Antibody Fv substitutions against toxin YoeB

The target was toxin YoeB from the Parcubacteria group.

Target sequence: MYTLSPTRRYVDAAKKFNEKTKEKLKAQHELLAENPFHPSLRTKPLKGKLRGIFSFRIGRDRRGLFAINTQDKIIELLRLDWRSRIYQ

Starting Fv, numbered sequentially along its heavy (H:) and light (L:) chains: VH: QVQLVQSGAEVKKPGASVKVSCKASGYISRDRYVNWVRQAPGQGLEWMGLINTKNGNTNYAQKLQGRVTMTTDTSTSTAYMELRSLRSDDTAVYYCARSGRLGVMAYWGQGTLVTVSS VL: DIQMTQSPSSLSASVGDRVTITCKASQNIRAVLGWYQQKPGKAPKRLIYSAFFLLSGVPSRFSGSGSGTEFTLTISNLQPEDFATYYCQQWLRYPYTFGQGTKLEIK

Computed backbone of the complex, before any changes:
Amino acid sequence: MYTLSPTRRYVDAAKKFNEKTKEKLKAQHELLAENPFHPSLRTKPLKGKLRGIFSFRIGRDRRGLFAINTQDKIIELLRLDWRSRIYQ
Amino acid sequence: QVQLVQSGAEVKKPGASVKVSCKASGYISRDRYVNWVRQAPGQGLEWMGLINTKNGNTNYAQKLQGRVTMTTDTSTSTAYMELRSLRSDDTAVYYCARSGRLGVMAYWGQGTLVTVSS
Amino acid sequence: DIQMTQSPSSLSASVGDRVTITCKASQNIRAVLGWYQQKPGKAPKRLIYSAFFLLSGVPSRFSGSGSGTEFTLTISNLQPEDFATYYCQQWLRYPYTFGQGTKLEIK
Repeated sequence: MYTLSPTRRYVDAAKKFNEKTKEKLKAQHELLAENPFHPSLRTKPLKGKLRGIFSFRIGRDRRGLFAINTQDKIIELLRLDWRSRIYQ
Repeated sequence: QVQLVQSGAEVKKPGASVKVSCKASGYISRDRYVNWVRQAPGQGLEWMGLINTKNGNTNYAQKLQGRVTMTTDTSTSTAYMELRSLRSDDTAVYYCARSGRLGVMAYWGQGTLVTVSS
Repeated sequence: DIQMTQSPSSLSASVGDRVTITCKASQNIRAVLGWYQQKPGKAPKRLIYSAFFLLSGVPSRFSGSGSGTEFTLTISNLQPEDFATYYCQQWLRYPYTFGQGTKLEIK
């Protein structure tokens, strides 16, 4: 199992979610902790300047970015945003 | 939803043993660990140890090493904690707590009061 | 072992107040910290995971912050049902450890 460690930027974005989206985020956090490649996450490895970073889905409209520290079994939760903005 | 139901309160004399049970209901196949936590009257929470329900491996608080045994019975979804050579300062409420995916001690039993008196 | 030290040990506050409880770890625990509420005669209830995130059913007046070795739990707009003892707990390393608790009394 992985331990989740969020950044301040991630937390600040999560605070803006309504209650329904926060519940979806909690469900995705549970999947990330169990298996960051669980099918329901729709995890994608990123390329270019974001190499080594992964994205996951929260509902249809939102995405989160994370990095995996395999040695310490930590998932660093980096960003949350609308899918149209997440890679900027 | 996971529910944890513990065995009833017990009164013991010094030197005796107690075995507290913790039965889980609901879906628990991802929940590998049962923690035991105790709380003396008016005091804080003290972690006693845990057991991995899949392989039976344990990790005990050093203070209790040699006096505590934690076991599971997967056929009944029940965990057990036995504390031997009881002393008056073992008087406490004993909780079982199962880990969830977002950290440990997500689901708690109702607690079992064990009173050790002469 | 990672020691968890809470402050204050107790406090009194009025309904509507904002209170802050602090928790210090003896070693860096990143954000691997939970907050629990315990009412008399009841099992503890987890409020916050990963230092920041509320569990389902926890009112939004609760918030957590901190990383590394220093953490806070803040309760805004304090309500009568918030009378309880609060514990922080780390689960980065065995043995898992709790703070000694903070008793919140409502006037």

All structures and statements about binding here came from computed predictions of the interface, with nothing measured.

Mutant 1, L:p.Tyr49Phe with L:p.Phe52Gln, was predicted to diminish binding sharply. Framework residue L:Tyr49 had hydrogen-bonded to His29 of the target (whose residues carry no prefix), and L:Phe52 in CDR-L2 had rested against Pro6 and Val11. Losing either the hydroxyl or the nonpolar ring could explain the result. The mutant could not be placed reliably on the target, so its contacts were unknown.

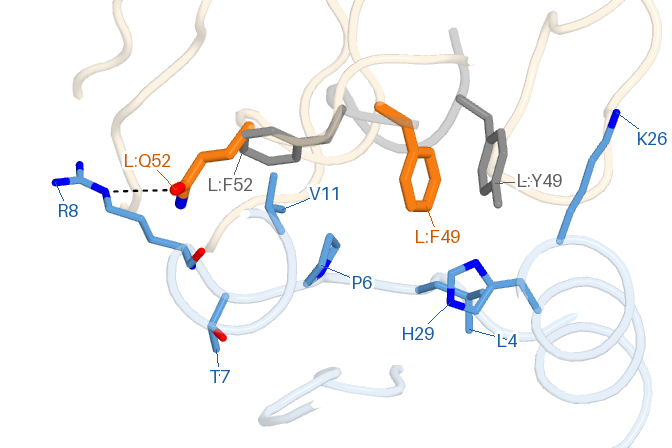
L:p.Tyr49Phe and L:p.Phe52Gln near Pro6, Val11 and His29, with old side chains gray, new ones orange and target residues blue. These views use one predicted model apiece and draw its polar contacts as dashes; the text counts only contacts that most of the models share.

Mutant 2 combined H:p.Arg101Glu with L:p.Phe53Asp and was expected to be a much weaker binder. H:Arg101 in CDR-H3 had formed salt bridges with Glu30 and Glu34, while L:Phe53 had covered Pro6, Tyr10 and His29. No dependable complex emerged, plausibly because one new carboxylate faced acidic residues and the other a largely nonpolar patch.

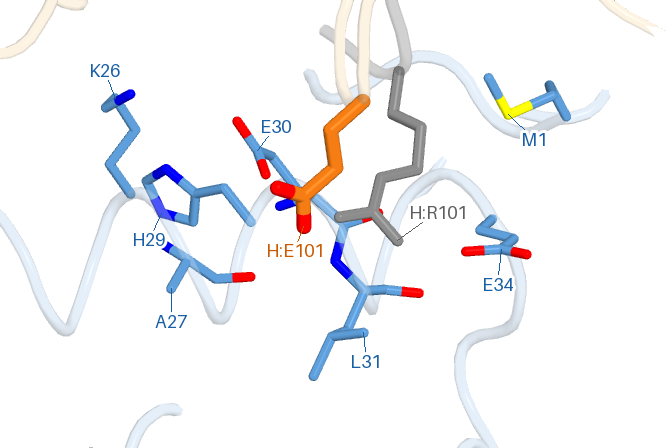
H:p.Arg101Glu overlaid near target Glu30 and Glu34.

In mutant 3, L:p.Phe52Arg and L:p.Leu55Ile were predicted to be strongly deleterious. L:Leu55 had only grazed Lys26, so a charge replacing the ring beside Pro6 and Val11 seemed the likelier cause, although the model was too uncertain to show it.

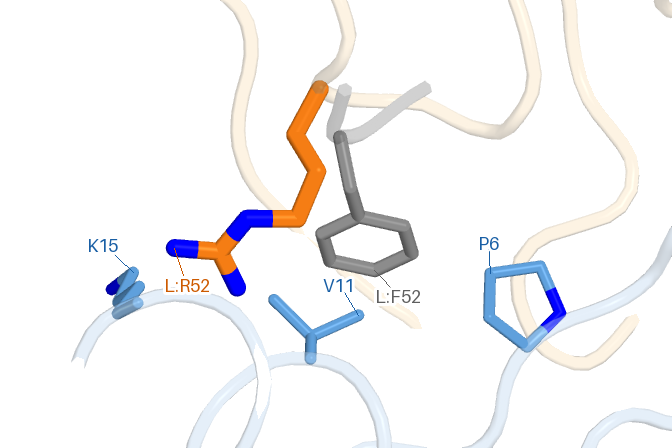
L:p.Phe52Arg with target Pro6, Val11 and Lys15.

Mutant 4 carried L:p.Tyr49Glu and L:p.Ser56Gly, and predicted binding fell steeply. The hydroxyls that had bonded to His29 and Lys26 were both removed, and no clear binding mode remained. Glycine may also have loosened the end of CDR-L2.

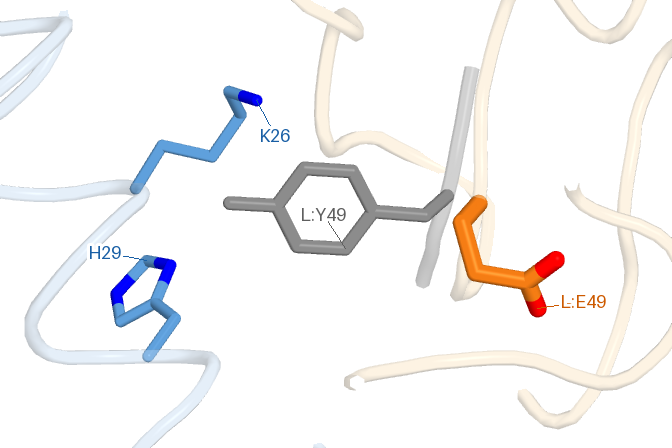
L:p.Tyr49Glu overlaid near target Lys26 and His29.

With H:p.Gly100Gln and L:p.Tyr49His, mutant 5 was expected to bind far more weakly. Its contacts could not be assigned. Glutamine may have crowded CDR-H3 where glycine had brushed Met1, and histidine may have been too short to reach His29 as tyrosine had.

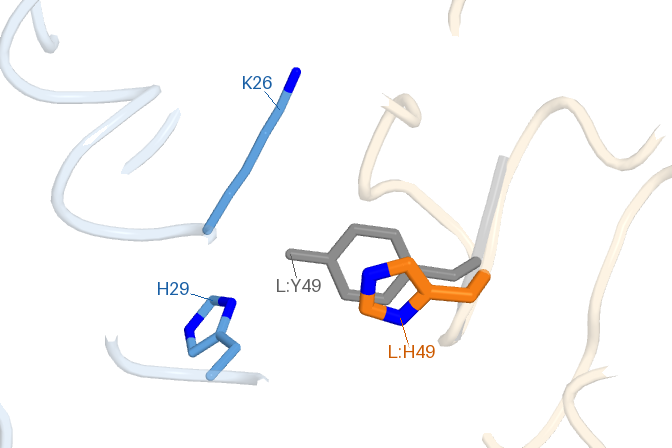
L:p.Tyr49His beside target Lys26 and His29.

Mutant 6, H:p.Arg101Met plus L:p.Arg30Met, was predicted to diminish binding greatly. L:Arg30 in CDR-L1 had paired with Asp72 and leaned on Ile74, while H:Arg101 had engaged Glu30 and Glu34. Methionine offered length without charge, and the lack of a credible complex suggested that this was insufficient at one or both sites.

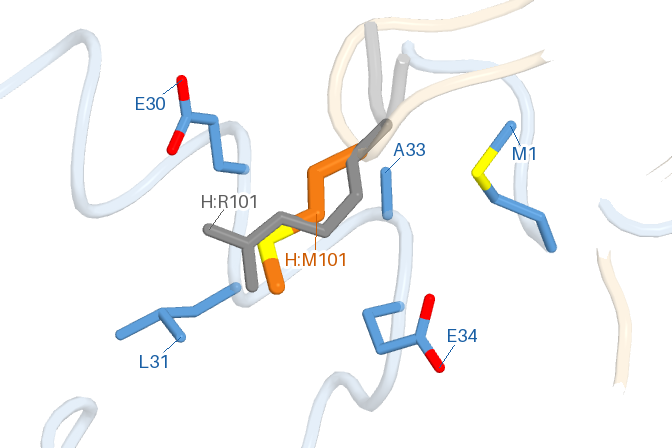
H:p.Arg101Met with target Met1, Glu30 and Glu34.

L:p.Leu54Tyr and L:p.Ser56Ile, in mutant 7, were predicted to be highly deleterious. L:Leu54 had made no persistent contact, but L:Ser56 had formed a hydrogen bond to Lys26 that an isoleucine side chain could not supply. The new arrangement was unresolved, so a bulky tyrosine disturbing the loop also remained possible.

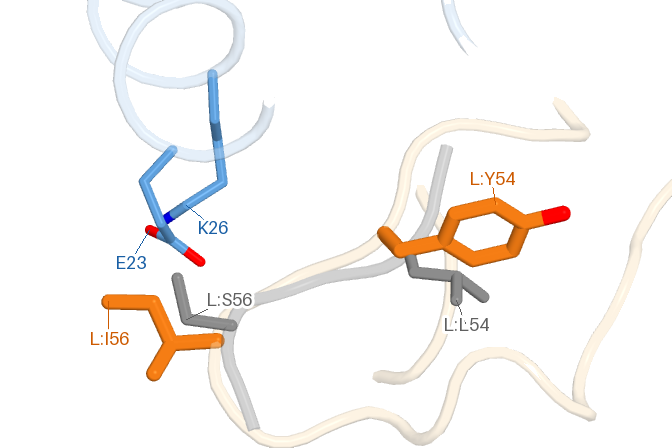
L:p.Ser56Ile and L:p.Leu54Tyr overlaid near target Glu23 and Lys26.

Mutant 8 paired L:p.Tyr49Arg with L:p.Ser56Trp and was expected to be a far weaker binder. It found no convincing fit. Arginine in place of the His29 partner may have been repelled by Lys26, and tryptophan may have been too large for the serine's polar site.

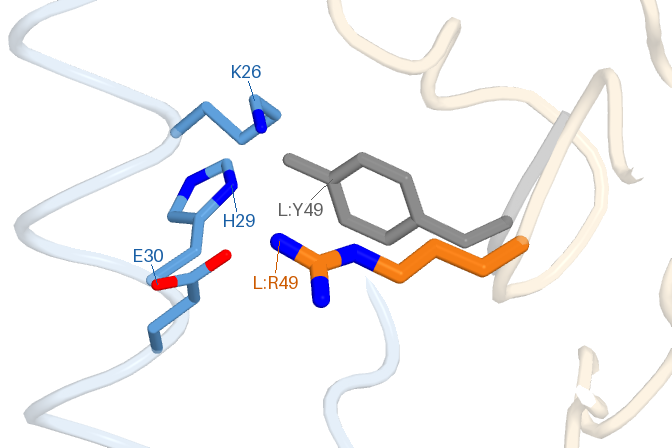
L:p.Tyr49Arg overlaid near target Lys26, His29 and Glu30.

For mutant 9, with H:p.Arg101Lys, L:p.Tyr49Gly, L:p.Phe52Asp and L:p.Ser56Tyr, a large loss of binding was predicted. Lysine preserved the charge near Glu30, whereas the light chain lost the rings that had met His29, Pro6 and Val11, along with the serine bonded to Lys26. Those losses probably mattered more, but there was no trustworthy structure to inspect.

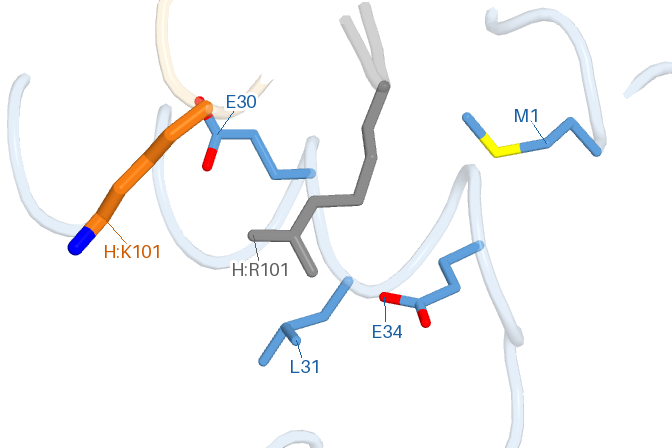
H:p.Arg101Lys overlaid near target Met1, Glu30 and Glu34.

Mutant 10, H:p.Leu102Arg with L:p.Ser50Val, was predicted to diminish binding severely. H:Leu102 had lain along the target helix at Lys26, His29 and Glu30, and L:Ser50 had bonded to the Leu4 backbone. The placement became unreliable, perhaps because arginine fitted poorly beside Lys26 or because valine lacked the hydroxyl.

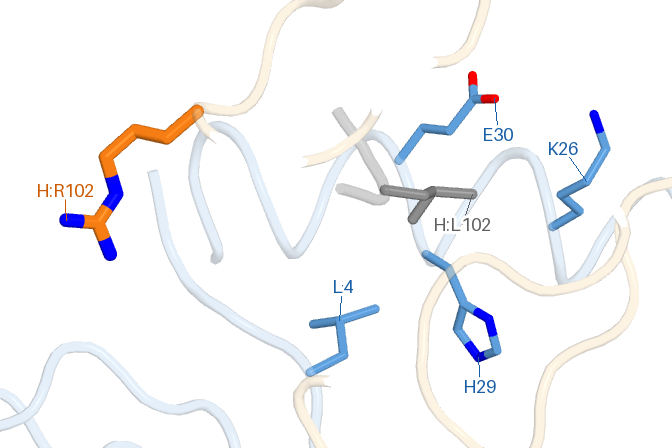
H:p.Leu102Arg overlaid near target Lys26, His29 and Glu30.

Mutant 11 introduced H:p.Asn57Glu and H:p.Met105Tyr, which were predicted to boost binding. It replaced the starting Fv as the best design so far. Neither position, in CDR-H2 and CDR-H3 respectively, touched the target consistently before or after. Elsewhere, H:Arg30 lost a salt bridge to Glu34, H:Leu102 its contact with Lys26, and L:Arg30 its contact with Ile74. The contacts did not explain the gain.

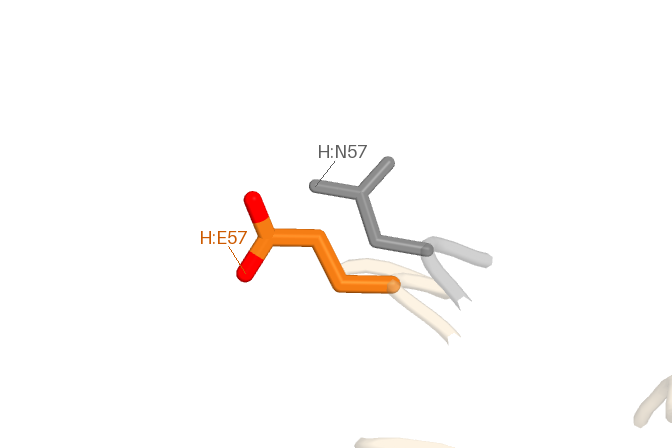
H:p.Asn57Glu in overlay, with no target residue near enough to draw.

Built on that design, mutant 12 added H:p.Arg30Val, L:p.Arg30Met, L:p.Tyr49Trp and L:p.Phe52Leu, and was expected to be a much weaker binder. H:Arg30 had by then only skimmed Leu31, but L:Arg30 had bonded to Thr3, L:Tyr49 had held Lys26 and His29, and L:Phe52 had covered Pro6 and Val11. No well-defined complex formed in the model, hinting that even aromatic or nonpolar replacements might not fit, though no substitution was isolated.

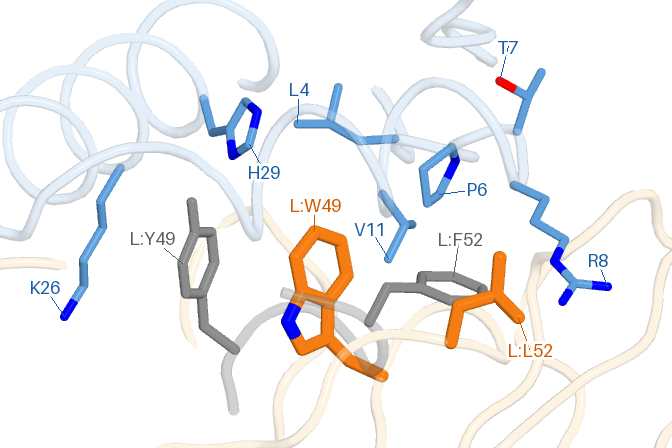
L:p.Phe52Leu and L:p.Tyr49Trp with target Pro6, Val11, Lys26 and His29.

In mutant 13, L:p.Leu54Tyr with L:p.Ser56Gly was predicted to be very deleterious. In the best design so far, L:Ser56 had hydrogen-bonded to Glu23 and L:Leu54 had just reached Lys22. The new contacts were indeterminate, leaving both the missing hydroxyl and the added ring as possible causes.

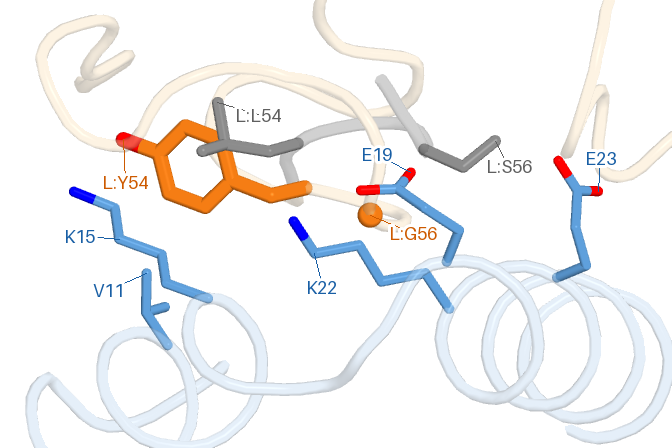
L:p.Ser56Gly and L:p.Leu54Tyr overlaid near target Lys22 and Glu23.

Mutant 14, H:p.Arg30His and L:p.Arg30Leu, was predicted to diminish binding drastically. The heavy-chain arginine had been peripheral, so losing the light-chain hydrogen bond to Thr3 was the more direct explanation. Removing two positive charges might also have mattered, and the uncertain model could not distinguish these ideas.

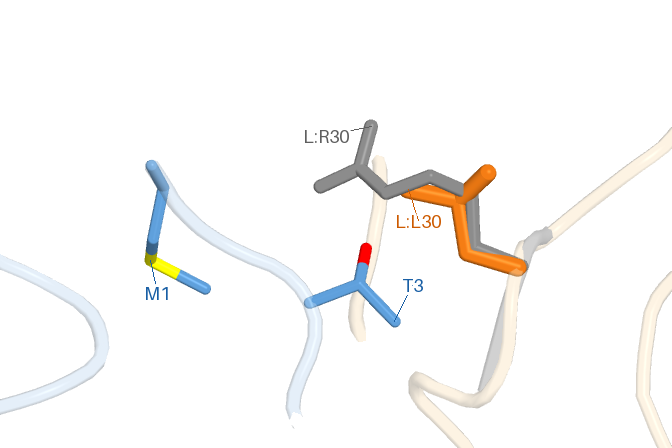
L:p.Arg30Leu overlaid near target Met1 and Thr3.

With H:p.Leu102Ala and L:p.Trp91Glu, mutant 15 was expected to be a stronger binder and became the best design so far. Alanine gave up leucine's contact with His29 but kept the packing and backbone hydrogen bond at Glu30. Position L:91 in CDR-L3 had no lasting target contact in either form. The Fv shifted on the target: H:Arg32 gained a salt bridge to Glu34, H:Tyr33 met Met1, and H:Arg101 bonded to Thr3. Reduced bulk at either substituted site may have allowed this reseating.

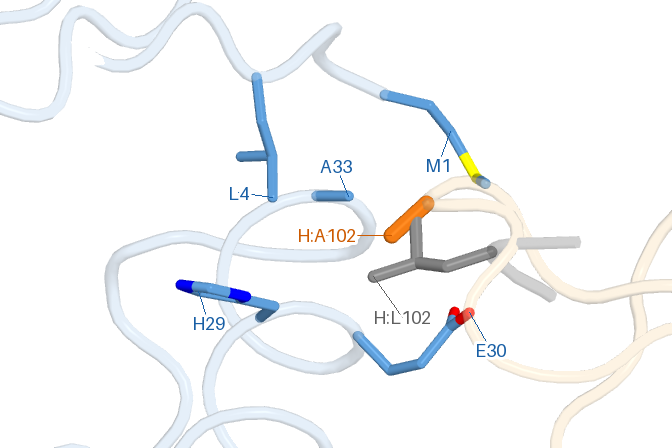
H:p.Leu102Ala with target His29, Glu30 and Ala33.

Mutant 16 added H:p.Tyr33Pro, H:p.Arg101Ile, H:p.Ala102Asn and L:p.Phe52Gln to that design, and was expected to bind much more weakly. The three heavy-chain residues had together engaged Met1, Thr3, Glu30 and Ala33, and L:Phe52 had still covered Pro6 and Val11. No reliable orientation was found. Proline and branched isoleucine may have distorted the loops, while the two amides brought polar groups into packing sites.

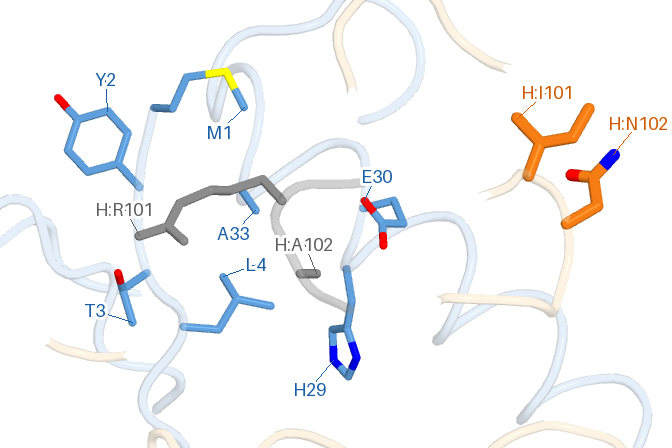
H:p.Arg101Ile and H:p.Ala102Asn overlaid near target Met1, Thr3, Glu30 and Ala33.

The substitutions in mutant 17, H:p.Gly100Lys, L:p.Val32Phe, L:p.Phe53Tyr and L:p.Ser56Arg, were predicted to be strongly deleterious. H:Gly100 had lain at the edge of Glu30, L:Val32 against Thr3, and L:Phe53 among Pro6, Tyr10, Val11 and His29, while L:Ser56 had bonded to Glu23. Every replacement was larger, so crowding was a reasonable guess as to why the model failed to settle.

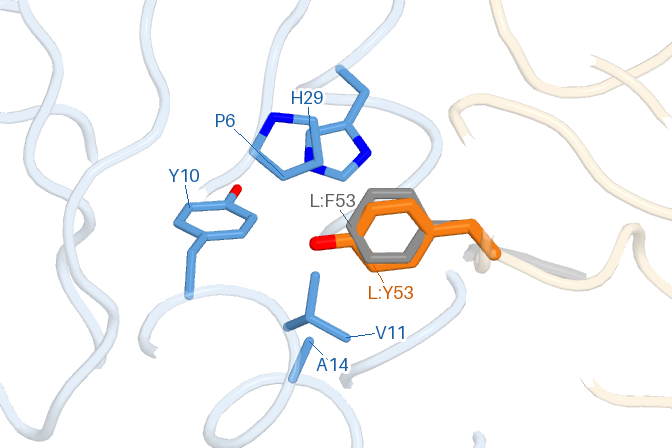
L:p.Phe53Tyr overlaid near target Pro6, Tyr10, Val11 and His29.

Mutant 18 combined H:p.Ile28Thr, H:p.Asp31Leu, H:p.Arg101Lys and H:p.Ala106Val, and was predicted to boost binding over mutant 15. Of these positions, only H:101 contacted the target steadily. Lysine retained arginine's packing against Met1 and Ala33 and added Tyr2, but dropped the hydrogen bonds to Thr3 and Glu30. The backbone bond from H:Gly103 to Glu30 also disappeared. Lysine's flexible hydrocarbon stem may have suited the target's N-terminus, although indirect effects of the other substitutions in CDR-H1 and CDR-H3 were equally possible.

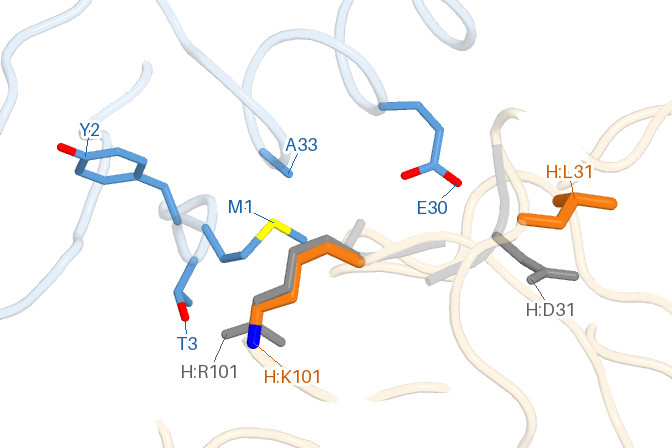
H:p.Arg101Lys and H:p.Asp31Leu with target Met1, Tyr2, Thr3, Glu30 and Ala33.

Mutant 18 was the best design overall, with a confidently modelled interface, and was expected to be a far stronger binder than the starting Fv. It carried the substitutions of mutants 11, 15 and 18.

Final Fv: VH: QVQLVQSGAEVKKPGASVKVSCKASGYTSRLRYVNWVRQAPGQGLEWMGLINTKNGETNYAQKLQGRVTMTTDTSTSTAYMELRSLRSDDTAVYYCARSGKAGVYVYWGQGTLVTVSS VL: DIQMTQSPSSLSASVGDRVTITCKASQNIRAVLGWYQQKPGKAPKRLIYSAFFLLSGVPSRFSGSGSGTEFTLTISNLQPEDFATYYCQQELRYPYTFGQGTKLEIK

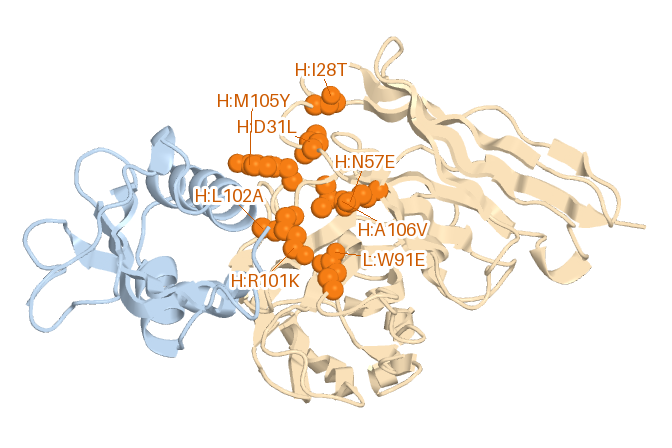
The whole final complex, with the target pale blue, the binder pale orange and side chains differing from the start as orange spheres.

On the light chain, the predictions favored aromatic rings over the target's Pro6, Tyr10, Val11 and His29 surface: phenylalanines at L:52 and L:53, and a hydrogen-bonding tyrosine at L:49. Around these they favored a small hydroxyl side chain at L:56 for Glu23, a compact valine at L:32 against Thr3, and arginine at L:30, which ended up reaching Ser5 and Ile74. On the heavy chain they favored a long, basic residue at H:101 lying across Met1, Tyr2 and Ala33, and small nonpolar residues at H:102 and H:104 against the helix at Glu30. H:Arg32 supplied the partner for Glu34, and H:Tyr33 covered Met1.

The predictions disfavored mutants that replaced the light-chain aromatic cluster, L:Ser56 or L:Arg30, removed the positive charge at H:101, enlarged H:Gly100, or put a polar side chain at H:102. Because every mutant carried several substitutions, these preferences were inferred from combinations, and none was established for a single position.